Interviewer: The target is a Legionella protein of the septal ring lytic transglycosylase RlpA family, possibly just one domain of it.

Target: MYAMTAAHPTLPFATRVRVKNLNNGRTILVRITDRGPFLSNRIIDLSFAAAKKLGIKGIAPVEIEVV

Starting antibody Fv: VH: QVQLQQSGSELVRPGASVKLSCKASGYTFIGSKMHWVKQRPGQGLEWIGTINPYRLYSYYDEKFKNKATLTVDTSSSTAFMQLSSLTSEDSAVYFCTRELVDDDSYLPFAYWGQGTLVTVSA VL: QAVVTQESALTTSPGETVTLTCRSSTGAVTEANFPNWVQEKPDHFFTGLIGDTSNRVPGVPARFSGSLIGHKAALTITGAQTEDESVYFCALKIDTVSVFGGGTKLTVL

Folding the sequences together gives this model.
């Protein structure tokens, strides 16, 4: 299972993070490649490909876990 | 057949602004970030910044925060960079370059435009 | 400010194996720097070659490979060809910034 990419405000680059879409229960593994988001209502920005795989079209509630 | 077609050369005066374009084809435009790179003779390559057309935010090297503004028009699949308060230091060739991300790859400088020459002259 | 350093010039011959290196002033190069290699041919013609340390951009010939060697990123051309005569830039992500090296001019004689 290969990791997609995401942005996170503080986690080290290349950190692997499991992301769960709380609306549909889907999970994906992502790798941190960028900084952000810097908005208080977002904890992670998924790449377009990662969001599509997780079933997200805009903003969704997610749970993240460093692996 | 990814193509990045950049706008033509610009001859501009100090203190003016210029807006460069990069029209993309051959892929889903919002699916990839676009980077911008400056090349001056003897200075090599400098990364300017990145725009995410999916989330509509941009991110810059500190040196370019007050010089460059990155935008997109998703309906025309076009990325733009505006350079403001031009000086001779801004004379360079400017490139757009498309990031490729898939299941097992993160390739920030995968595909390149042909470059736009900007000449700032009194 | 971080500095990325490459050999300024290298000379090889058709059929030989040559390795270009990419060093960071901030420390050892790791996969977290996402090493990237691009080729510049005459008239400002850039193509991506390698990213994410070792992954080829689609369509790049298999003779180009990327790796980490010691504390540096490396681009290896196995069986160099005359058309490989070019300038090769590496880029490393350091903090939030991508930093390009000064480029290596490869001559194939």
């Amino acid at each position: 299972m290969y990791a997609m990419t995401a942005a996170h405000p503080t986690l080290p680059f290349a950190t692997r993070v499991r992301v769960k879409n709380l609306n549909n229960g889907r999970t994906i593994l992502v790798r941190i490649t960028d900084r952000g988001p810097f908005l208080s209502n977002r904890i992670i920005d998924l790449s377009f490909a990662a969001a599509k795989k997780l079933g997200i079209k805009g903003i969704a509630p997610v749970e993240i876990e460093v692996v | 057949q990814v193509q990045l077609q950049q706008s033509g050369s610009e001859l501009v005066r100090p203190g003016a602004s210029v807006k460069l374009s990069c029209k993309a084809s051959g892929y889903t435009f919002i699916g990839s970030k676009m980077h911008w790179v400056k090349q001056r003779p003897g200075q090599g390559l400098e990364w300017i910044g990145t725009i995410n057309p999916y989330r509509l935010y941009s991110y810059y090297d500190e040196k370019f925060k007050n010089k460059a503004t990155l935008t997109v028009d998703t309906s025309s699949s076009t990325a733009f960079m505006q350079l403001s308060s031009l000086t001779s230091e801004d004379s360079a060739v400017y490139f757009c370059t498309r990031e490729l991300v898939d299941d097992d790859s993160y390739l920030p400088f995968a595909y390149w435009g042909q470059g736009t020459l900007v000449t700032v002259s009194a | 400010q971080a500095v990325v350093t490459q050999e300024s010039a290298l000379t090889t011959s058709p059929g030989e194996t040559v390795t270009l290196t990419c060093r960071s002033s901030t420390g050892a190069v790791t996969e977290a720097n996402f090493p990237n290699w691009v080729q510049e041919k005459p008239d400002h013609f850039f193509t991506g070659l390698i990213g994410d340390t070792s992954n080829r951009v689609p369509g790049v010939p298999a003779r180009f490979s990327g790796s980490l060697i010691g504390h540096k990123a490396a681009l290896t051309i196995t069986g160099a060809q005359t058309e490989d005569e070019s300038v090769y830039f590496c880029a490393l992500k350091i903090d939030t910034v991508s930093v390009f090296g000064g480029g290596t001019k490869l001559t194939v004689l």

Where does the antibody sit?

Designer: Across the target's N-terminal stretch, a patch around F13 and A14, residues R31 to R35, and the region from R42 to A51. Numbering runs sequentially along each chain. Every structure and outcome here is computed, and none is measured.

Interviewer: Does heavy-chain D103P reduce affinity for the target?

Designer: Yes, it is predicted to. In CDR-H3, D103 lies against target M4 and forms a salt bridge with target K53. Proline touches Y2 instead and cannot pair charges, which may explain the loss. The starting design remains the incumbent.

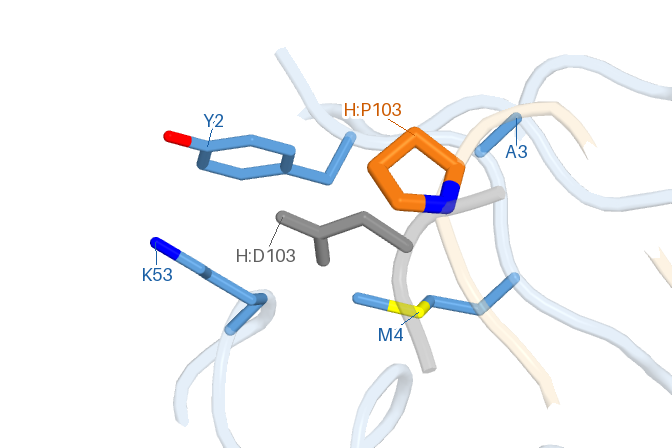
Heavy-chain D103P beside target Y2, A3, M4 and K53, with the old side chain gray, the new one orange and target residues blue. The close-ups each come from a single predicted structure, whose polar contacts are dashed; the text counts only contacts that most of the models share.

Interviewer: Might heavy-chain Y59R+Y106F make a weaker binder?

Designer: Stronger, by prediction, and it becomes the incumbent. Y59 in CDR-H2 has no stable contact, whereas arginine forms a salt bridge with target D34. In CDR-H3, F106 keeps the tyrosine's contacts with target T5 and T33. The new charge pair is a plausible cause, but the swaps come together, so neither can claim the credit.

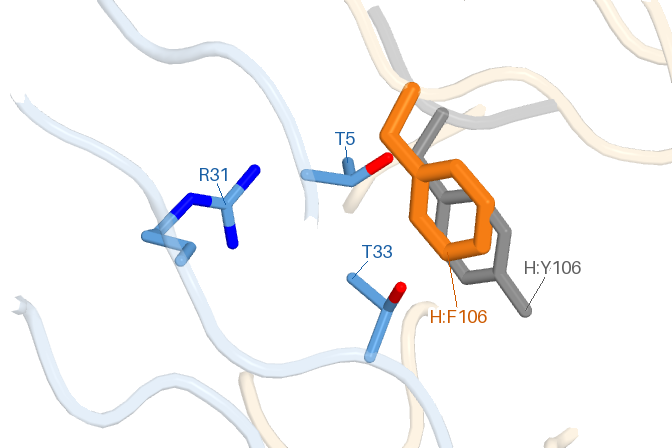
Heavy-chain Y106F beside target T5, R31 and T33.

Interviewer: Does light-chain N55H strengthen binding?

Designer: No, modelled binding gets weaker. Neither residue at this CDR-L2 position holds a contact with the target. Heavy-chain D103 loses its salt bridge to target K53, so the effect may be indirect.

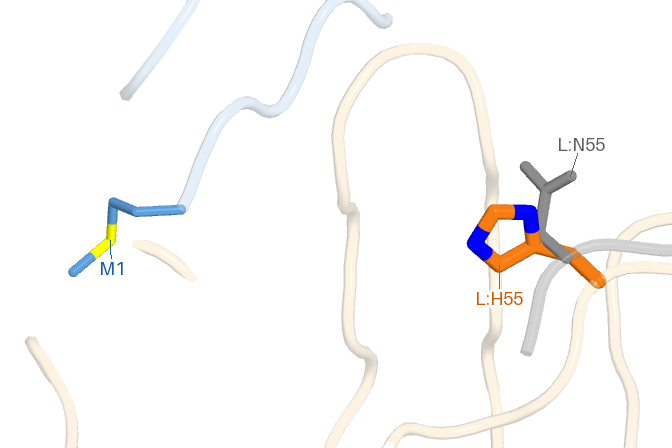
Light-chain N55H near target M1.

Interviewer: Is binding enhanced by heavy-chain V101L+D104E?

Designer: No, it is predicted to diminish. Leucine trades valine's contact with target T5 for packing and a backbone hydrogen bond at A3. D104 only grazes the target's N-terminus, while glutamate bonds with target R16 and R31. But heavy-chain T28, Y54 and R55 lose packing against target F48, A51 and D45, respectively. The gains in CDR-H3 seem to come at a cost elsewhere.

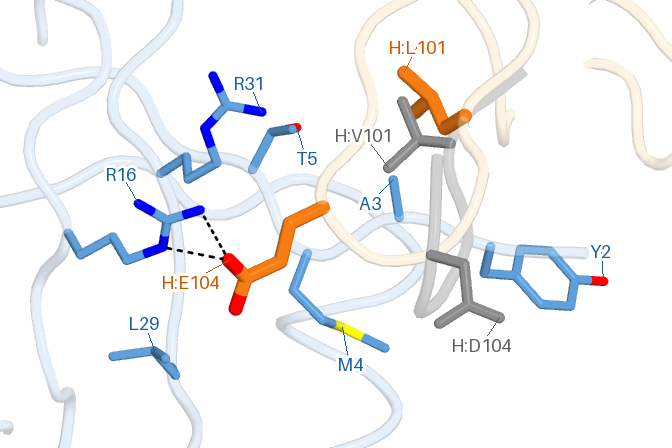
Heavy-chain V101L+D104E with target Y2 to T5, R16, L29 and R31.

Interviewer: Is the effect of heavy-chain R55K+light-chain F34T positive, negative or null?

Designer: Strongly negative in the prediction. R55 forms a salt bridge with target D45, and F34 in CDR-L1 rests on target F13, A14 and T33. The variant cannot be placed reliably, so its contacts are unknown. Losing the aromatic ring could matter, but I cannot separate the swaps.

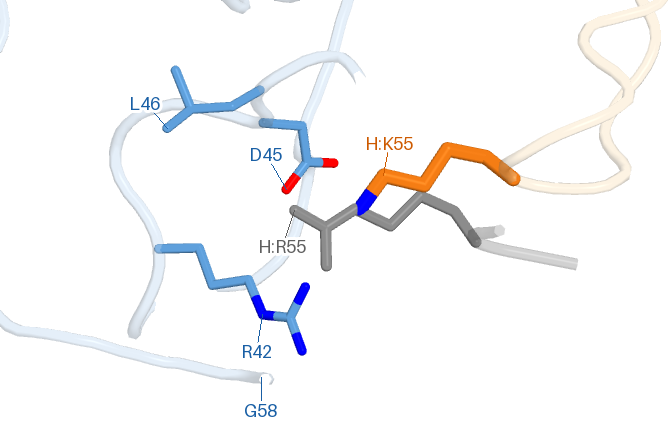
Heavy-chain R55K with target R42, D45, L46 and G58.

Interviewer: Does heavy-chain R55Y reduce affinity?

Designer: No, it raises predicted affinity and joins the incumbent. Arginine in this CDR-H2 position pairs with target D45 but also sits near the positive target R42. Tyrosine lies against D45 and L46 and hydrogen-bonds to the L46 backbone. A neutral ring probably keeps useful contact while avoiding the repulsion.

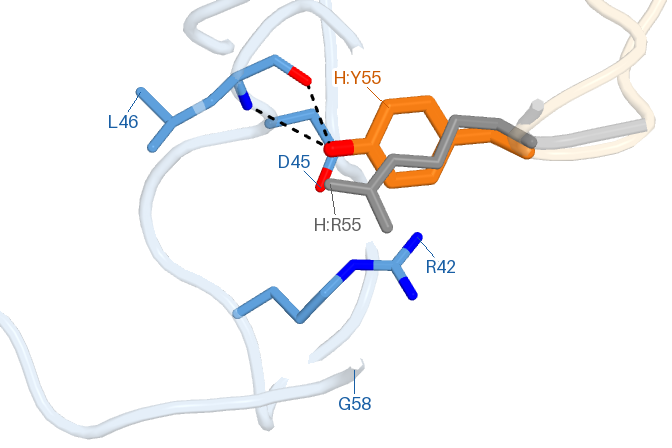
Heavy-chain R55Y with target R42, D45, L46 and G58.

Interviewer: Could heavy-chain S105P make it a weaker binder?

Designer: Not weaker, just about equivalent as modelled. The CDR-H3 serine has no lasting contact. Proline touches target Y2, and heavy-chain D102 gains contact with target A49, but this brings no clear benefit, so the incumbent stays.

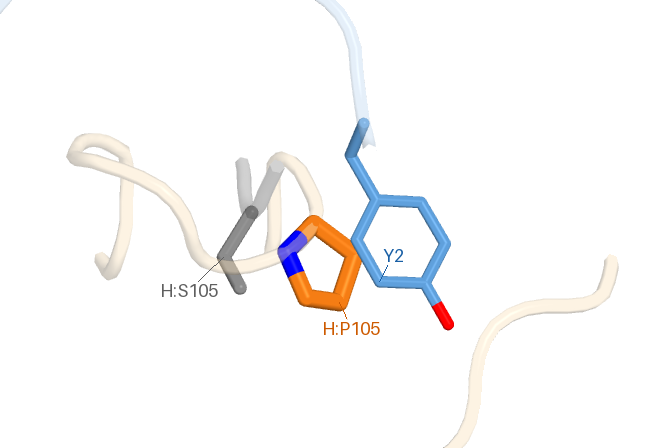
Heavy-chain S105P beside target Y2.

Interviewer: Does heavy-chain L100S strengthen binding?

Designer: Yes, it is predicted to, and the swap is kept. Neither leucine nor serine makes steady contact with the target. Yet their CDR-H3 neighbours gain backbone-to-backbone hydrogen bonds: V101 with target A3, and D103 and D104 with target M1. I infer that the smaller residue lets the loop settle along the target's N-terminus.

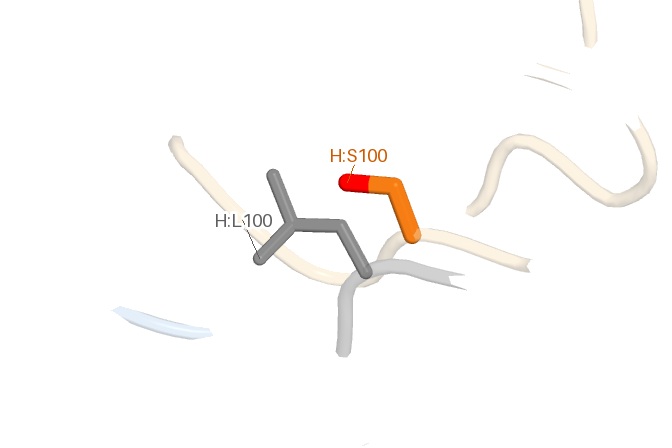
Heavy-chain L100S, with no target residue close enough to be drawn.

Interviewer: Is binding enhanced by light-chain D52Q?

Designer: No, computed binding is greatly diminished. D52 in CDR-L2 forms a salt bridge with target R31, which neutral glutamine hardly reaches. Heavy-chain D104 also loses its hold on target M1, and light-chain E31 on target A14. The charge pair may help position both chains.

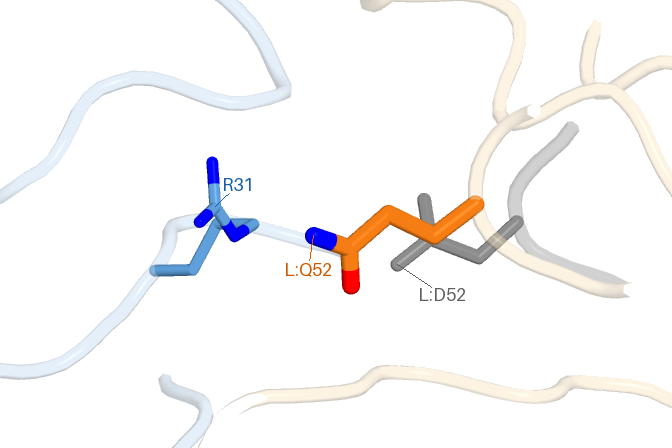
Light-chain D52Q beside target R31.

Interviewer: Is light-chain A32S positive, negative or null for affinity?

Designer: Essentially null, by prediction, so it is not kept. Both small side chains in CDR-L1 sit against target F13. Serine adds a hydrogen bond to its backbone, which perhaps only repays the cost of taking a hydroxyl out of water.

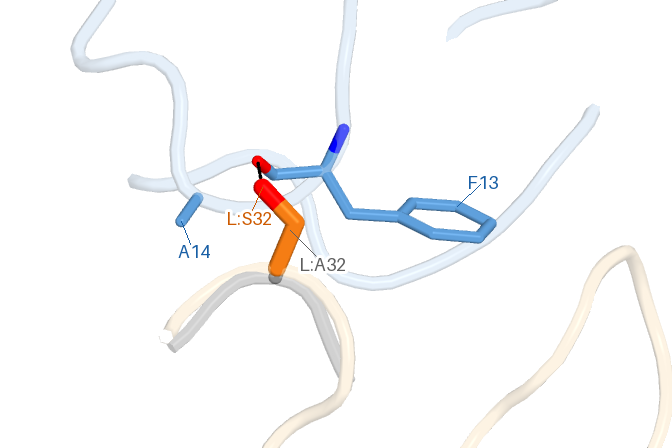
Light-chain A32S beside target F13 and A14.

Interviewer: Does heavy-chain R59Y+D103P reduce affinity?

Designer: Yes, predicted affinity falls sharply. The salt bridge from position 59 to target D34 becomes a hydrogen bond. Proline loses the backbone bond to target M1 and only brushes A3, while heavy-chain V101 and D104 lose their backbone bonds too. Either swap could contribute.

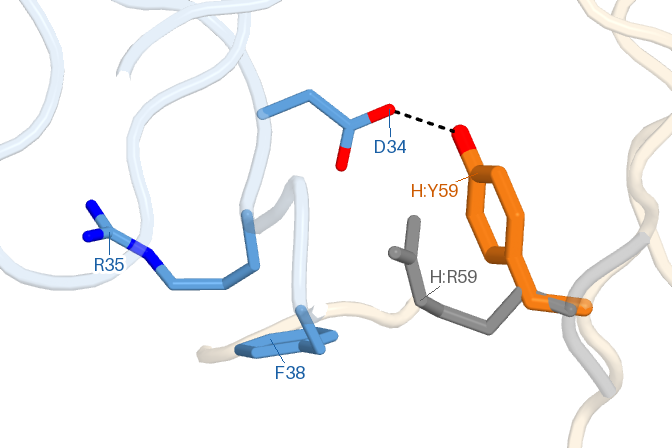
Heavy-chain R59Y with target D34, R35 and F38.

Interviewer: Would heavy-chain D103P+light-chain A32S give a weaker binder?

Designer: Yes, a much weaker one as modelled. Serine again bonds to the target's F13 backbone. P103 makes a backbone bond with target M4 instead of M1, and those of heavy-chain V101 and D104 disappear. Since A32S alone changes little, proline is the likely cause. Its rigid ring and missing backbone NH may disturb the loop's pairing.

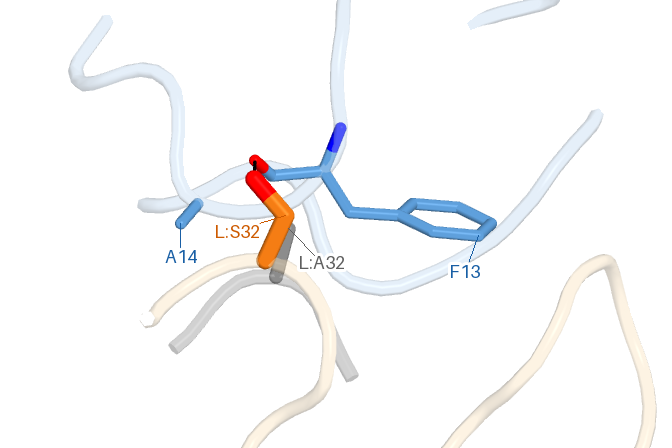
Light-chain A32S beside target F13 and A14.

Interviewer: Does heavy-chain I30L+D103P strengthen binding?

Designer: No, it is expected to get far weaker. Leucine in CDR-H1 touches target F48 just as isoleucine does. P103 again switches from target M1 to M4, and the same neighbouring backbone bonds vanish. That points to proline, though I30L is not seen alone.

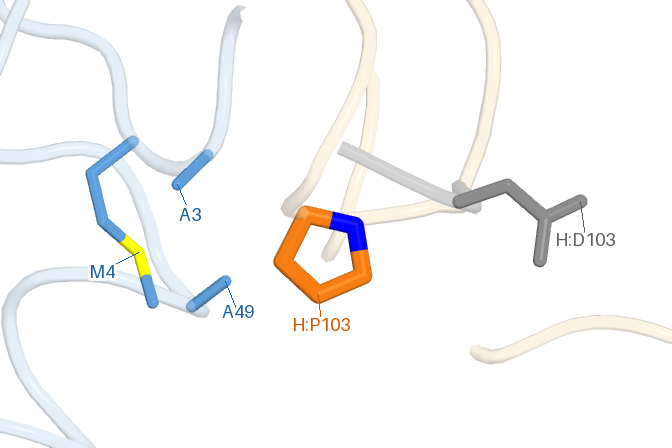
Heavy-chain D103P with target A3, M4 and A49, the old binder laid onto the new pose.

Interviewer: Is binding enhanced by light-chain F34Y?

Designer: No, the prediction is a large decline. Tyrosine keeps phenylalanine's packing on target F13 and T33, and at A14 trades packing for a hydrogen bond to the backbone, adding another at I32. Meanwhile heavy-chain V101 loses its contacts with target Y2 and A3. Accommodating the hydroxyl may shift the antibody at CDR-H3's expense.

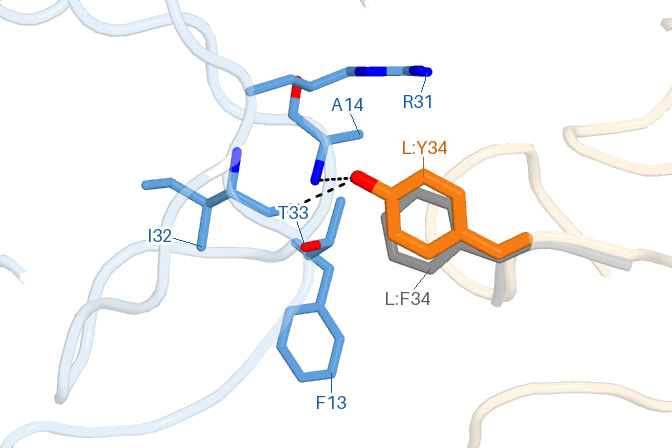
Light-chain F34Y with target F13, A14, R31, I32 and T33.

Interviewer: And light-chain E31G+F34Y: positive, negative or null?

Designer: Strongly negative, as computed. Glycine gives up glutamate's contact with target A14. Tyrosine makes the same two hydrogen bonds and packs more widely, but heavy-chain Y54 loses target S47 and heavy-chain D104 loses packing on target M1. F34Y fares poorly alone, and glycine does not rescue it.

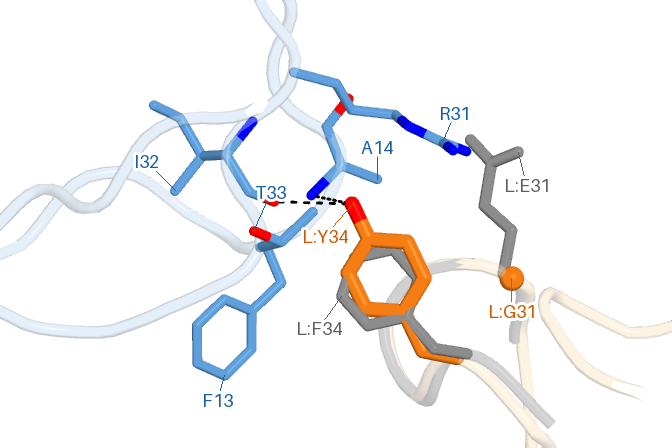
Light-chain E31G+F34Y with target F13, A14, R31, I32 and T33.

Interviewer: Which design comes out best?

Designer: The one carrying heavy-chain R55Y+Y59R+L100S+Y106F, with the light chain unchanged. It is predicted to bind far better than the start, with moderate confidence in the interface.

Final design: VH: QVQLQQSGSELVRPGASVKLSCKASGYTFIGSKMHWVKQRPGQGLEWIGTINPYYLYSRYDEKFKNKATLTVDTSSSTAFMQLSSLTSEDSAVYFCTRESVDDDSFLPFAYWGQGTLVTVSA VL: QAVVTQESALTTSPGETVTLTCRSSTGAVTEANFPNWVQEKPDHFFTGLIGDTSNRVPGVPARFSGSLIGHKAALTITGAQTEDESVYFCALKIDTVSVFGGGTKLTVL

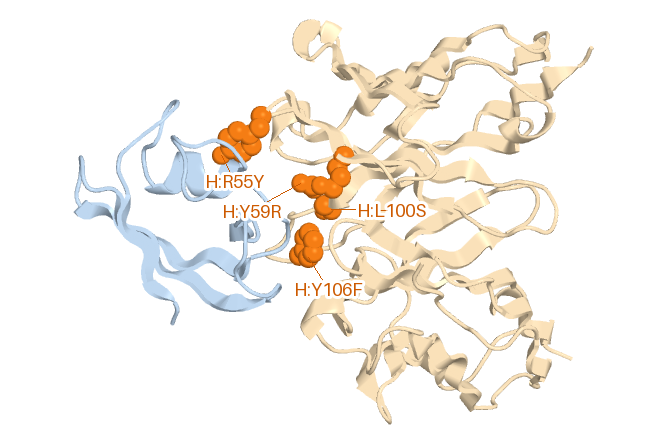
The final complex, with the target pale blue, the binder pale orange and side chains that differ from the start as orange spheres.

Interviewer: What does this target want from a binder?

Designer: The predictions favor matched charges: acidic light-chain D52 facing target R31, and basic heavy-chain K33, heavy-chain R59 and light-chain K93 around target D34. They favor neutral tyrosine at heavy-chain 55, near target R42, and phenylalanine at light-chain 34 against target F13, A14 and T33. In the best model, heavy-chain I30 and Y54 cover target F48, and heavy-chain F106 meets target T33. Small serine at heavy-chain 100 appears to help CDR-H3 pair with the target's N-terminal backbone.

They disfavor proline at heavy-chain 103, tyrosine at light-chain 34 and removing the charge at light-chain 52. Across these rounds, a new hydrogen bond or salt bridge is a poor bargain when it displaces contacts elsewhere.